Side-chain substitutions at the interface of a nanobody with a MEKHLA domain-containing protein

The surface that the nanobody covered on its target, a bacterial MEKHLA domain-containing protein, was assembled from two helical segments, the neighboring strand residues and several loops, one of them rich in glycine.

Target sequence: MTPFDDDFAELLLSSHLRLVGEPLCPTEWQSGPDAARWLYEKAPFGLLAHDTSADPRFLYANSTAQGCFGYSWDEFVGLPSRLSARPDGQEDRDAFVRAVTVDHFATGYRGLRVGRNGRPFWIEDVTMWDLMDAGGGIHGQAAVFRSWRPADD

Starting nanobody sequence: EVQLLESGGGLVQPGGSLRLSCAASGFTLSDFYTSWVRQAPGKGPEWVSGIRSNGGSTYYADSVKGRFTISRDNSKNTLYLQMNSLRAEDTAVYYCAKGERDPGKPGRLYRGQGTLVTVSS

A model of the two together, with the target as the first chain:
């Protein structure tokens, strides 16, 4: 899959609308090749997705997420998602996981992450949702994070 | 065990109405997102409508918005789809569905056998 795959962009957009109830991108870029490019190149948020395997691996990272983690596309895709996370001790993590379990989405999460340089950083204002197709099949899980900041100095 | 039993389909004229029912057992409907999906002959599945757990926010595909209403009766553990102003293109087998997602595991889809809706003169 390429960063500009139209079918995957349609899955991102349609699943977000079906489960979160809001458009993922501005109205003028809701469909077609312009949407795929906007999500990848222009979105002001980090956008990530991982597969449904027992040890989920990244399928997608937009350019904003690549900048935040310091990984290129080829470094991100296939990386186990667990390797980018650090324990953070947040008590609201269980409520977030339960919401995704029962409603296939949740909002308001923050998470401690690491990228290429090994320095931890927070991703914040996270929405996570299941990549549910029109038939109800789940192909992965996506997340947007709308802010990020260093965790150490 | 999770079971979903759809009913209420039938033959109806264009402009008519039907109400579909989905009796759920093995889980409490109001605890989960549930939805209606349809599949027309020779076509892939199409998501129609969804309703969230608890507070019950509802969502609709553009093709049915304003004509269909999803609802549930928690005392009967039953999901409904009220279909008004029916059109020939609404002809399909209709399924109710419930996903199940454990953290770190593949998701599962539960659905019933479906109920056929035919919209024809």
């Amino acid at each position: 899959m390429t960063p500009f795959d139209d079918d995957f962009a349609e899955l991102l957009l349609s699943s977000h609308l079906r489960l979160v109830g809001e458009p993922l991108c501005p109205t003028e870029w809701q469909s077609g090749p312009d949407a795929a490019r906007w999500l990848y190149e222009k979105a002001p948020f980090g956008l990530l997705a991982h597969d449904t395997s027992a040890d989920p691996r990244f399928l997608y990272a937009n350019s904003t997420a690549q900048g935040c983690f310091g990984y290129s596309w080829d470094e991100f895709v296939g990386l186990p998602s667990r390797l980018s996370a650090r324990p953070d001790g947040q008590e609201d993590r269980d409520a977030f996981v339960r919401a995704v379990t029962v409603d296939h989405f949740a909002t308001g999460y923050r998470g401690l992450r690491v990228g290429r340089n090994g320095r931890p950083f927070w991703i914040e204002d996270v929405t996570m949702w299941d990549l549910m197709d029109a038939g109800g099949g789940i192909h992965g899980q996506a997340a947007v994070f709308r802010s990020w900041r260093p965790a150490d100095d | 065990e999770v079971q979903l039993l759809e009913s209420g389909g039938g033959l109806v004229q264009p402009g008519g109405s039907l109400r579909l029912s989905c009796a759920a057992s093995g889980f409490t409907l109001s605890d989960f997102y549930t939805s209606w999906v349809r599949q027309a002959p020779g076509k892939g599945p199409e998501w129609v409508s969804g309703i969230r757990s608890n507070g019950g926010s509802t969502y609709y595909a553009d093709s049915v918005k304003g004509r269909f209403t999803i609802s549930r009766d928690n005392s009967k553990n039953t999901l409904y789809l009220q279909m008004n102003s029916l059109r020939a293109e609404d002809t399909a087998v209709y399924y109710c569905a419930k996903g199940e997602r454990d953290p770190g595991k593949p998701g599962r889809l539960y659905r019933g056998q479906g109920t056929l809706v035919t919209v024809s003169s």

Residues were numbered sequentially along each chain, without an antibody numbering scheme. On the target, the helical segments comprised Leu17 to Val20 and Val102 to Asp103, and the glycine-rich loop ran from Asp133 to Ile138. Each design made one substitution in the current lead, the best nanobody up to that point. All structures were predicted, and all effects came from comparing modelled interfaces rather than from measurement.

The substitution p.Leu109Lys, in CDR3, was computed to be favorable relative to the starting nanobody. Leucine had rested against target Gly136 alone, whereas lysine lay along Gly135, Gly136 and Gly137, probably because its long, flexible chain could follow a surface without side chains. Nearby CDR3 backbone gained hydrogen bonds to target Thr52, although some contacts with target Val97, Thr101 and Val102 were lost. This design became the current lead.

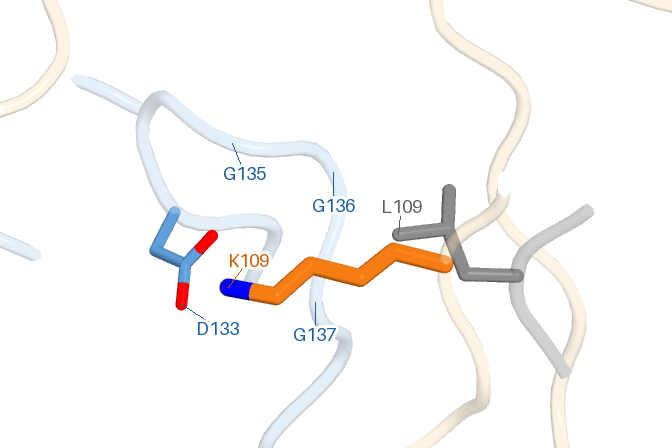
The p.Leu109Lys site beside target Gly135 to Gly137, with the old side chain in gray, the new one in orange and target residues in blue. In every panel, a dashed line is a polar contact in that particular model; some don't hold up in repeat predictions, and the text doesn't count them.

With p.Ser53Arg in CDR2, the nanobody was predicted to bind far worse. Serine had hydrogen-bonded to target Asp103 through both its backbone and its hydroxyl. Arginine might have been expected to pair with that carboxylate, but the variant could not be placed reliably, suggesting that its bulk outweighed any benefit of charge.

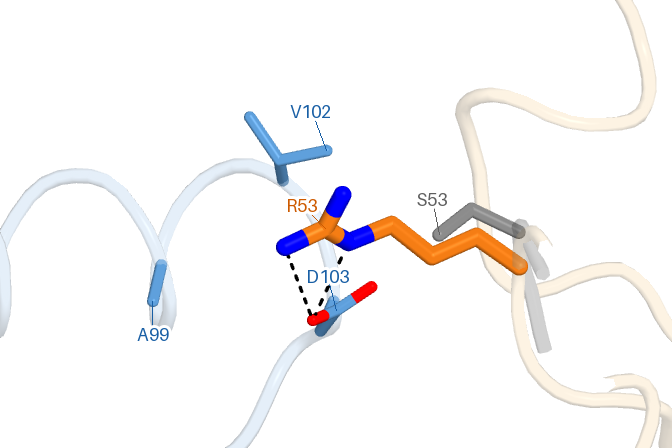
The p.Ser53Arg site with target Ala99, Val102 and Asp103.

In CDR1, p.Tyr33Ser was predicted to destabilize the complex greatly. The tyrosine had lain against target Leu19, Asp103 and His104, with its hydroxyl bonded to the backbone of Arg18 and its main chain to that of Val102. No dependable binding mode emerged with serine, which was presumably too small to bridge the two helical segments.

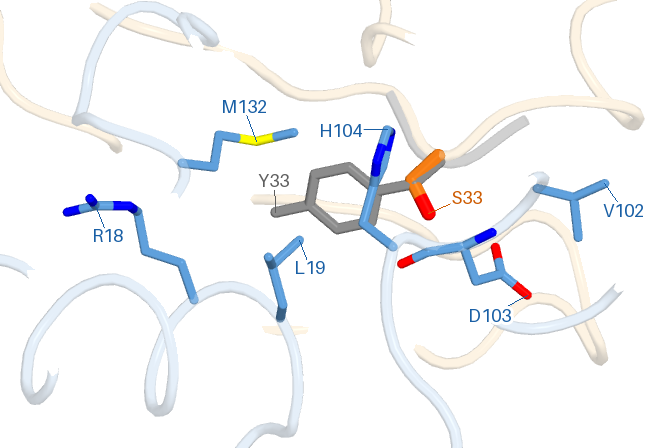
The p.Tyr33Ser variant laid onto the earlier pose, near target Arg18, Leu19, Asp103 and His104.

The CDR3 substitution p.Glu100Ala was computed to be highly unfavorable and left the position of the nanobody uncertain. Glutamate had only grazed target Ile138, so its contacts did not account for an effect of this size.

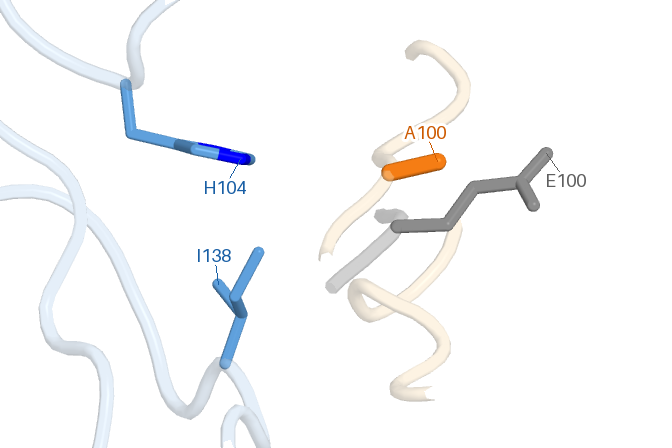
The p.Glu100Ala variant superimposed on the earlier pose, with target His104 and Ile138.

A design carrying p.Arg52Tyr in CDR2 was predicted to bind much worse. Arginine had packed against target Asp103 and Phe105 while donating a hydrogen bond to the backbone of Val20. The tyrosine variant had no well-defined placement, perhaps because a rigid ring could not follow the path of the flexible arginine.

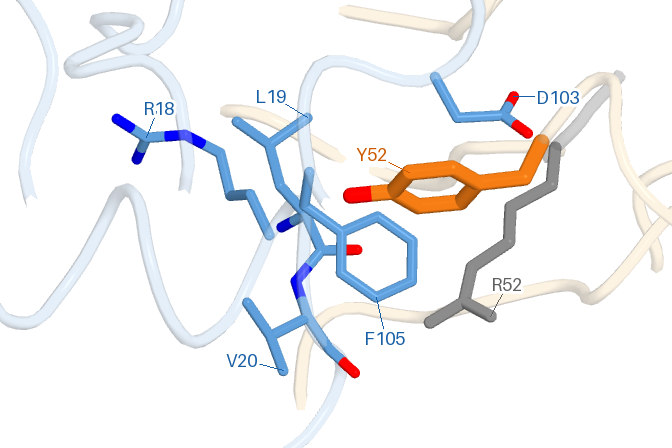
The p.Arg52Tyr variant laid onto the earlier pose, beside target Val20, Asp103 and Phe105.

Introducing p.Pro103Asp into CDR3 was predicted to destabilize the complex severely. The proline had made only marginal contact with target Thr52 and Ala54, which did not explain why the variant lacked a reliable pose. Its ring may instead have restrained the shape of CDR3.

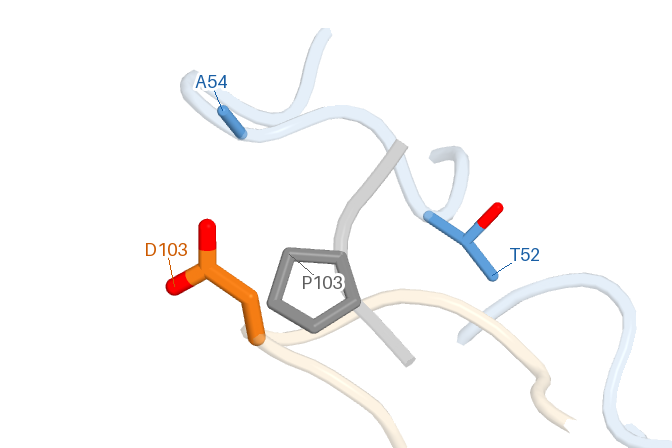
The p.Pro103Asp variant superimposed on the earlier pose, with target Thr52 and Ala54.

Also in CDR3, p.Arg101Tyr was computed to be strongly unfavorable. Arginine had formed a salt bridge with target Asp130, which a neutral tyrosine could not supply. Because the variant yielded no trustworthy structure, the loss of charge could not be separated from the cost of accommodating a ring.

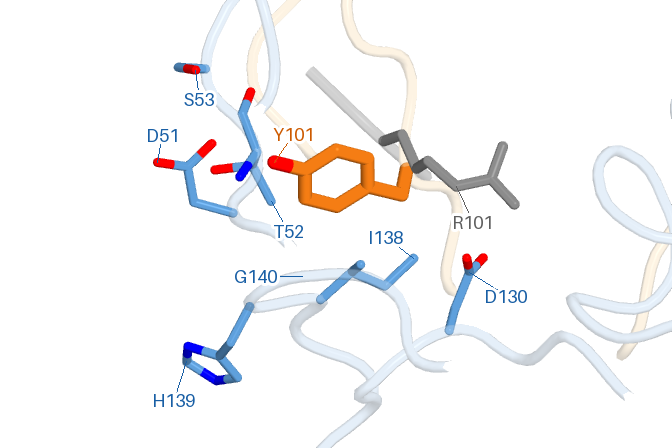
The p.Arg101Tyr variant laid onto the earlier pose, near target Thr52, Asp130 and Ile138.

The design with p.Pro106Leu, further along CDR3, was predicted to bind worse. Both proline and leucine merely brushed target Thr52 and Ile138, leaving the difference unexplained by contacts. The current lead therefore still carried p.Leu109Lys alone.

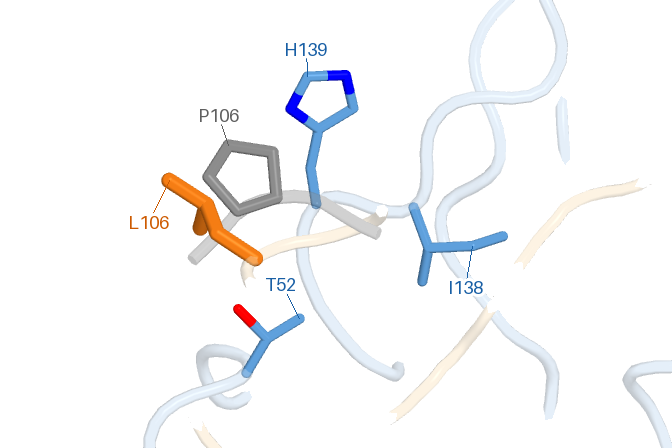
The p.Pro106Leu site with target Thr52, Ile138 and His139.

In CDR2, p.Tyr59Asn was predicted to stabilize the complex greatly. Tyrosine had leaned on target Gly21, whereas asparagine hydrogen-bonded to the backbone of target Leu17 and Arg18. Carbonyl groups near the end of a helix often lack partners, and the short amide appeared well suited to them. Binder Tyr33 and Lys105 lost their hydrogen bonds to target Arg18 and Thr52, respectively, and the substitution was carried forward.

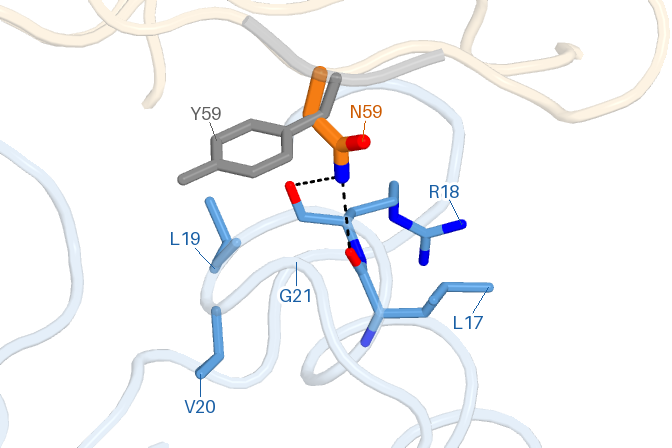
The p.Tyr59Asn site alongside target Leu17 to Gly21.

On this new background, p.Arg52Asn was computed to be very unfavorable. Arginine had by now been bonded to the backbone of target Leu19 as well as Val20, while lying against Asp103 and Phe105. Asparagine, apparently too short for that span, scarcely reached Asp103, and binder Asn59 also lost its bond to target Leu17.

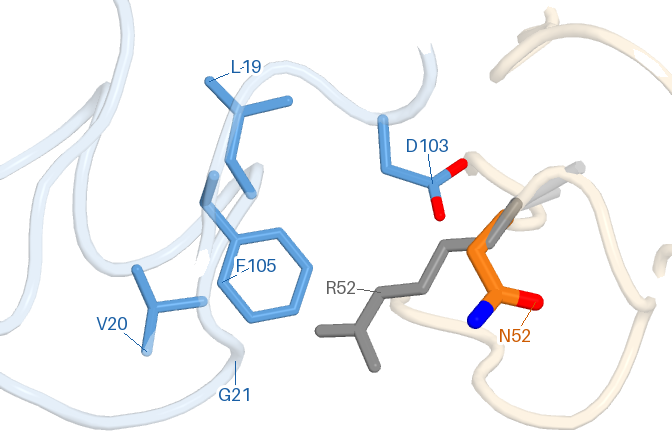
The p.Arg52Asn site with target Leu19, Val20, Asp103 and Phe105.

With p.Gly99Pro near the start of CDR3, the nanobody was predicted to bind far better. Glycine had hardly met target Gly136 and Ile138. Proline packed against both, and against His104 and Met132, while its backbone hydrogen-bonded to His104. The ring probably filled a vacant space and stiffened the loop. Binder Phe32 regained contact with target Val102, while binder Arg101 lost its salt bridge with target Asp130. This design became the current lead.

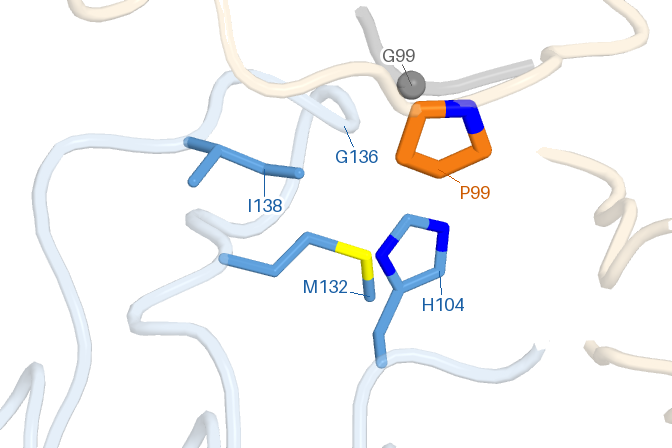
The p.Gly99Pro site among target His104, Met132, Gly136 and Ile138.

The CDR1 substitution p.Tyr33Val was predicted to destabilize this complex substantially. Valine still touched target Asp103 and His104, but lacked the tyrosine's packing with Leu19 and Met132 and its main-chain bond to Val102. Binder Phe32 and Pro99 lost some packing as well. Together with the serine variant, this suggested that the position needed the reach of a large side chain.

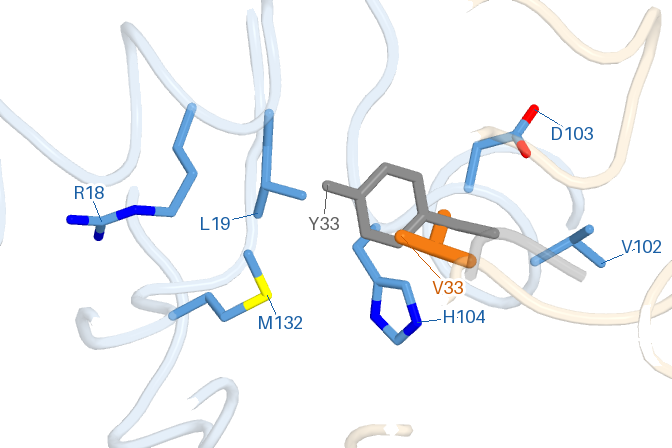
The p.Tyr33Val site with target Leu19, Val102, Asp103, His104 and Met132.

In CDR2, p.Ser53Val was computed to be unfavorable. Valine preserved the backbone hydrogen bond to target Asp103 and added packing against Val102, but had no hydroxyl to offer the carboxylate. A new bond from binder Asn54 to target Asp103 seemed insufficient compensation, particularly as binder Phe32, Tyr33 and Pro99 each gave up some packing.

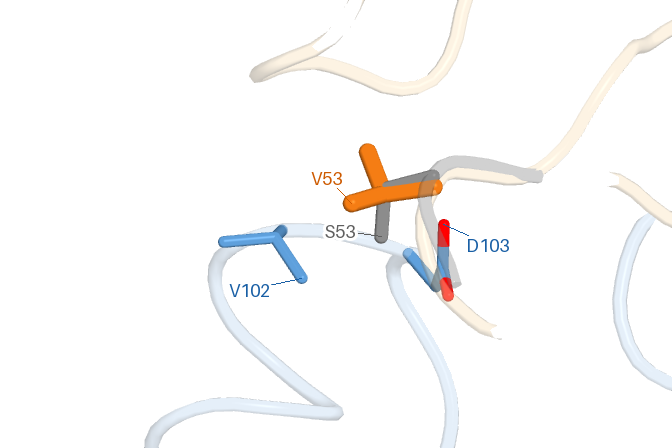
The p.Ser53Val site beside target Val102 and Asp103.

The design containing p.Pro99Ile was predicted to bind much worse. Isoleucine reproduced the proline's contacts, so those alone offered no explanation. Elsewhere, binder Val37 and Lys109 parted from target Gly135, and binder Gly107 lost its main-chain bond with target Ile138. Proline may thus have held CDR3 in a shape that seated the nanobody on the glycine-rich loop.

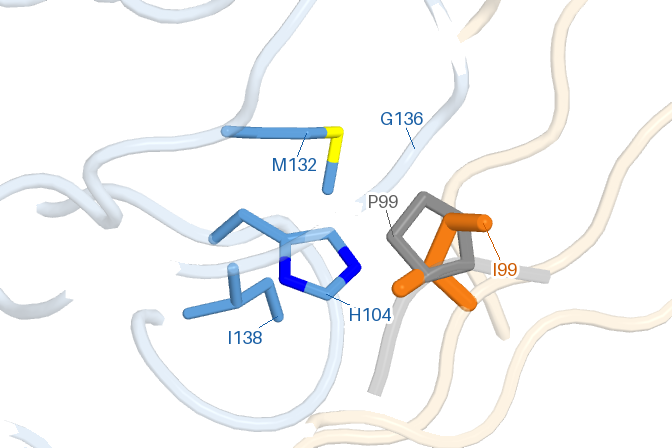
The p.Pro99Ile site with target His104, Met132, Gly136 and Ile138.

Returning to CDR2, p.Arg52Leu was predicted to destabilize the complex. Leucine maintained the packing against target Asp103 and Phe105 but could not bond to the backbone of Leu19 and Val20, and binder Asn59 again lost its link to target Leu17. The penalty was milder than those of tyrosine and asparagine on earlier leads, suggesting that both the aliphatic stem and the polar tip of arginine contributed.

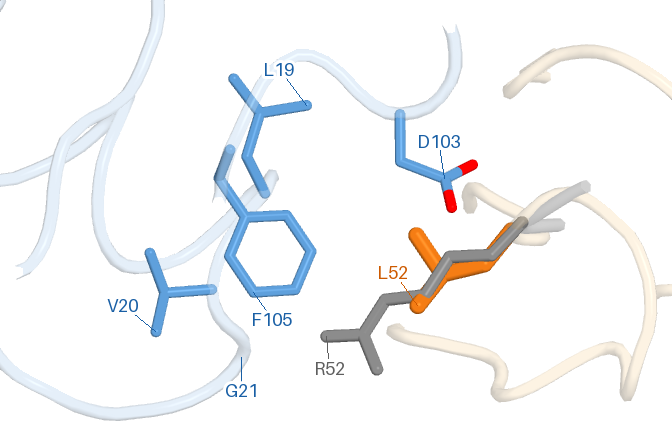
The p.Arg52Leu site near target Leu19, Val20, Asp103 and Phe105.

The effect of p.Pro99Tyr was computed to be strongly unfavorable. Tyrosine remained against target Met132 and Gly136 but lost the packing with His104 and Ile138 and the hydrogen bond to His104. Although binder Lys109 gained a bond to the backbone of target Gly135, the aromatic ring seemed a poor fit for the space that proline had occupied.

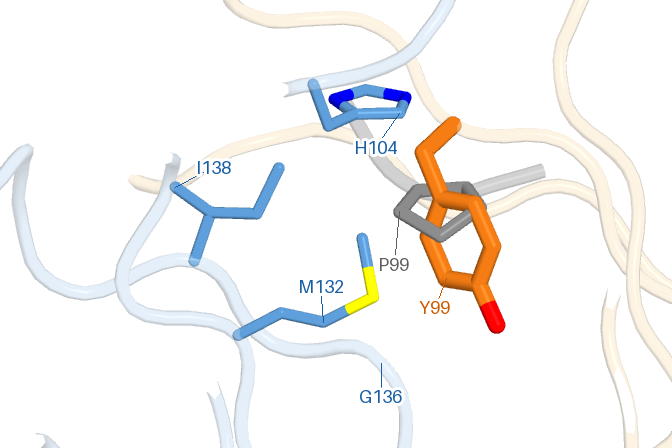
The p.Pro99Tyr site among target His104, Met132, Gly136 and Ile138.

With p.Ser53Glu, the nanobody was predicted to bind far worse and could not be positioned with any certainty. Where serine had hydrogen-bonded to target Asp103, glutamate would have brought a like charge close to it. Since arginine had also fared badly and valine less so, length probably mattered in addition to any repulsion.

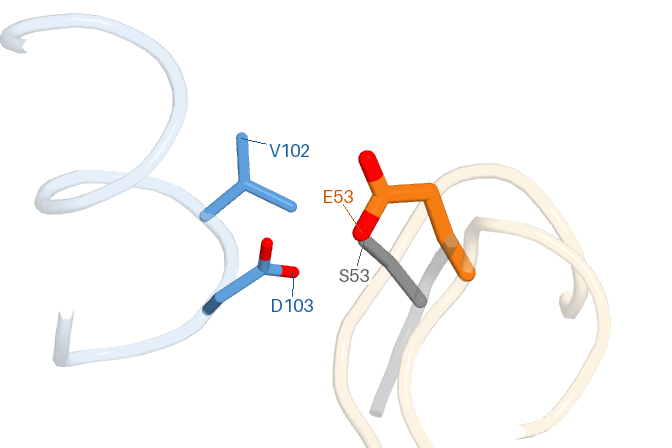
The p.Ser53Glu site with target Val102 and Asp103.

The best design overall combined p.Leu109Lys, p.Tyr59Asn and p.Gly99Pro. It was predicted to bind far better than the starting nanobody, and its interface was modelled with confidence.

Final nanobody sequence: EVQLLESGGGLVQPGGSLRLSCAASGFTLSDFYTSWVRQAPGKGPEWVSGIRSNGGSTNYADSVKGRFTISRDNSKNTLYLQMNSLRAEDTAVYYCAKPERDPGKPGRKYRGQGTLVTVSS

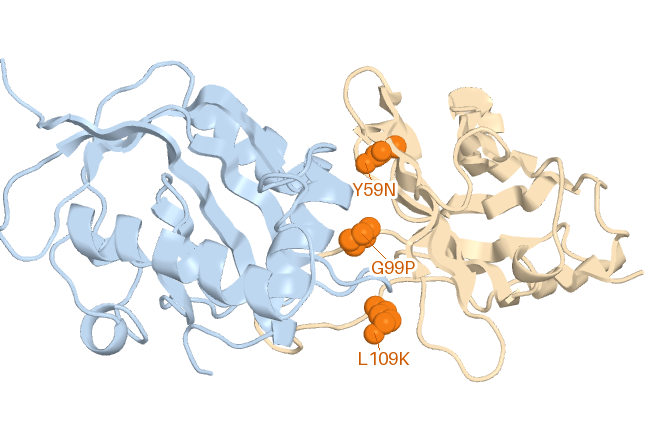
The whole final complex, with the target in pale blue, the nanobody in pale orange and the side chains that differ from the start as orange spheres.

Taken together, the predictions favored a binder that offered hydrogen bonds to the target's exposed backbone and fitted closely around target Asp103 and His104. The backbone of target Leu17 to Val20 was best served by a short amide at binder position 59 and a long arginine at position 52, whose stem also covered target Phe105. A large aromatic residue at binder position 33 spanned the helical segments, and a small hydroxyl-bearing residue at position 53 engaged target Asp103. At the glycine-rich loop, the models preferred proline at binder position 99 and lysine over leucine at position 109. Binder framework residues Val37, Pro45 and Trp47 also lined that loop, although they were never varied.

The predictions disfavored long, charged side chains at binder position 53, smaller ones at position 33, and every replacement tried for Arg52 or Pro99. They also favored retaining Glu100, Arg101, Pro103 and Pro106 in CDR3, even though several of these had made little contact when tested. The salt bridge to target Asp130 was absent from the best design and returned in several poorer ones, so the modelled interface appeared to depend more on overall fit and loop shape than on that pairing of charges.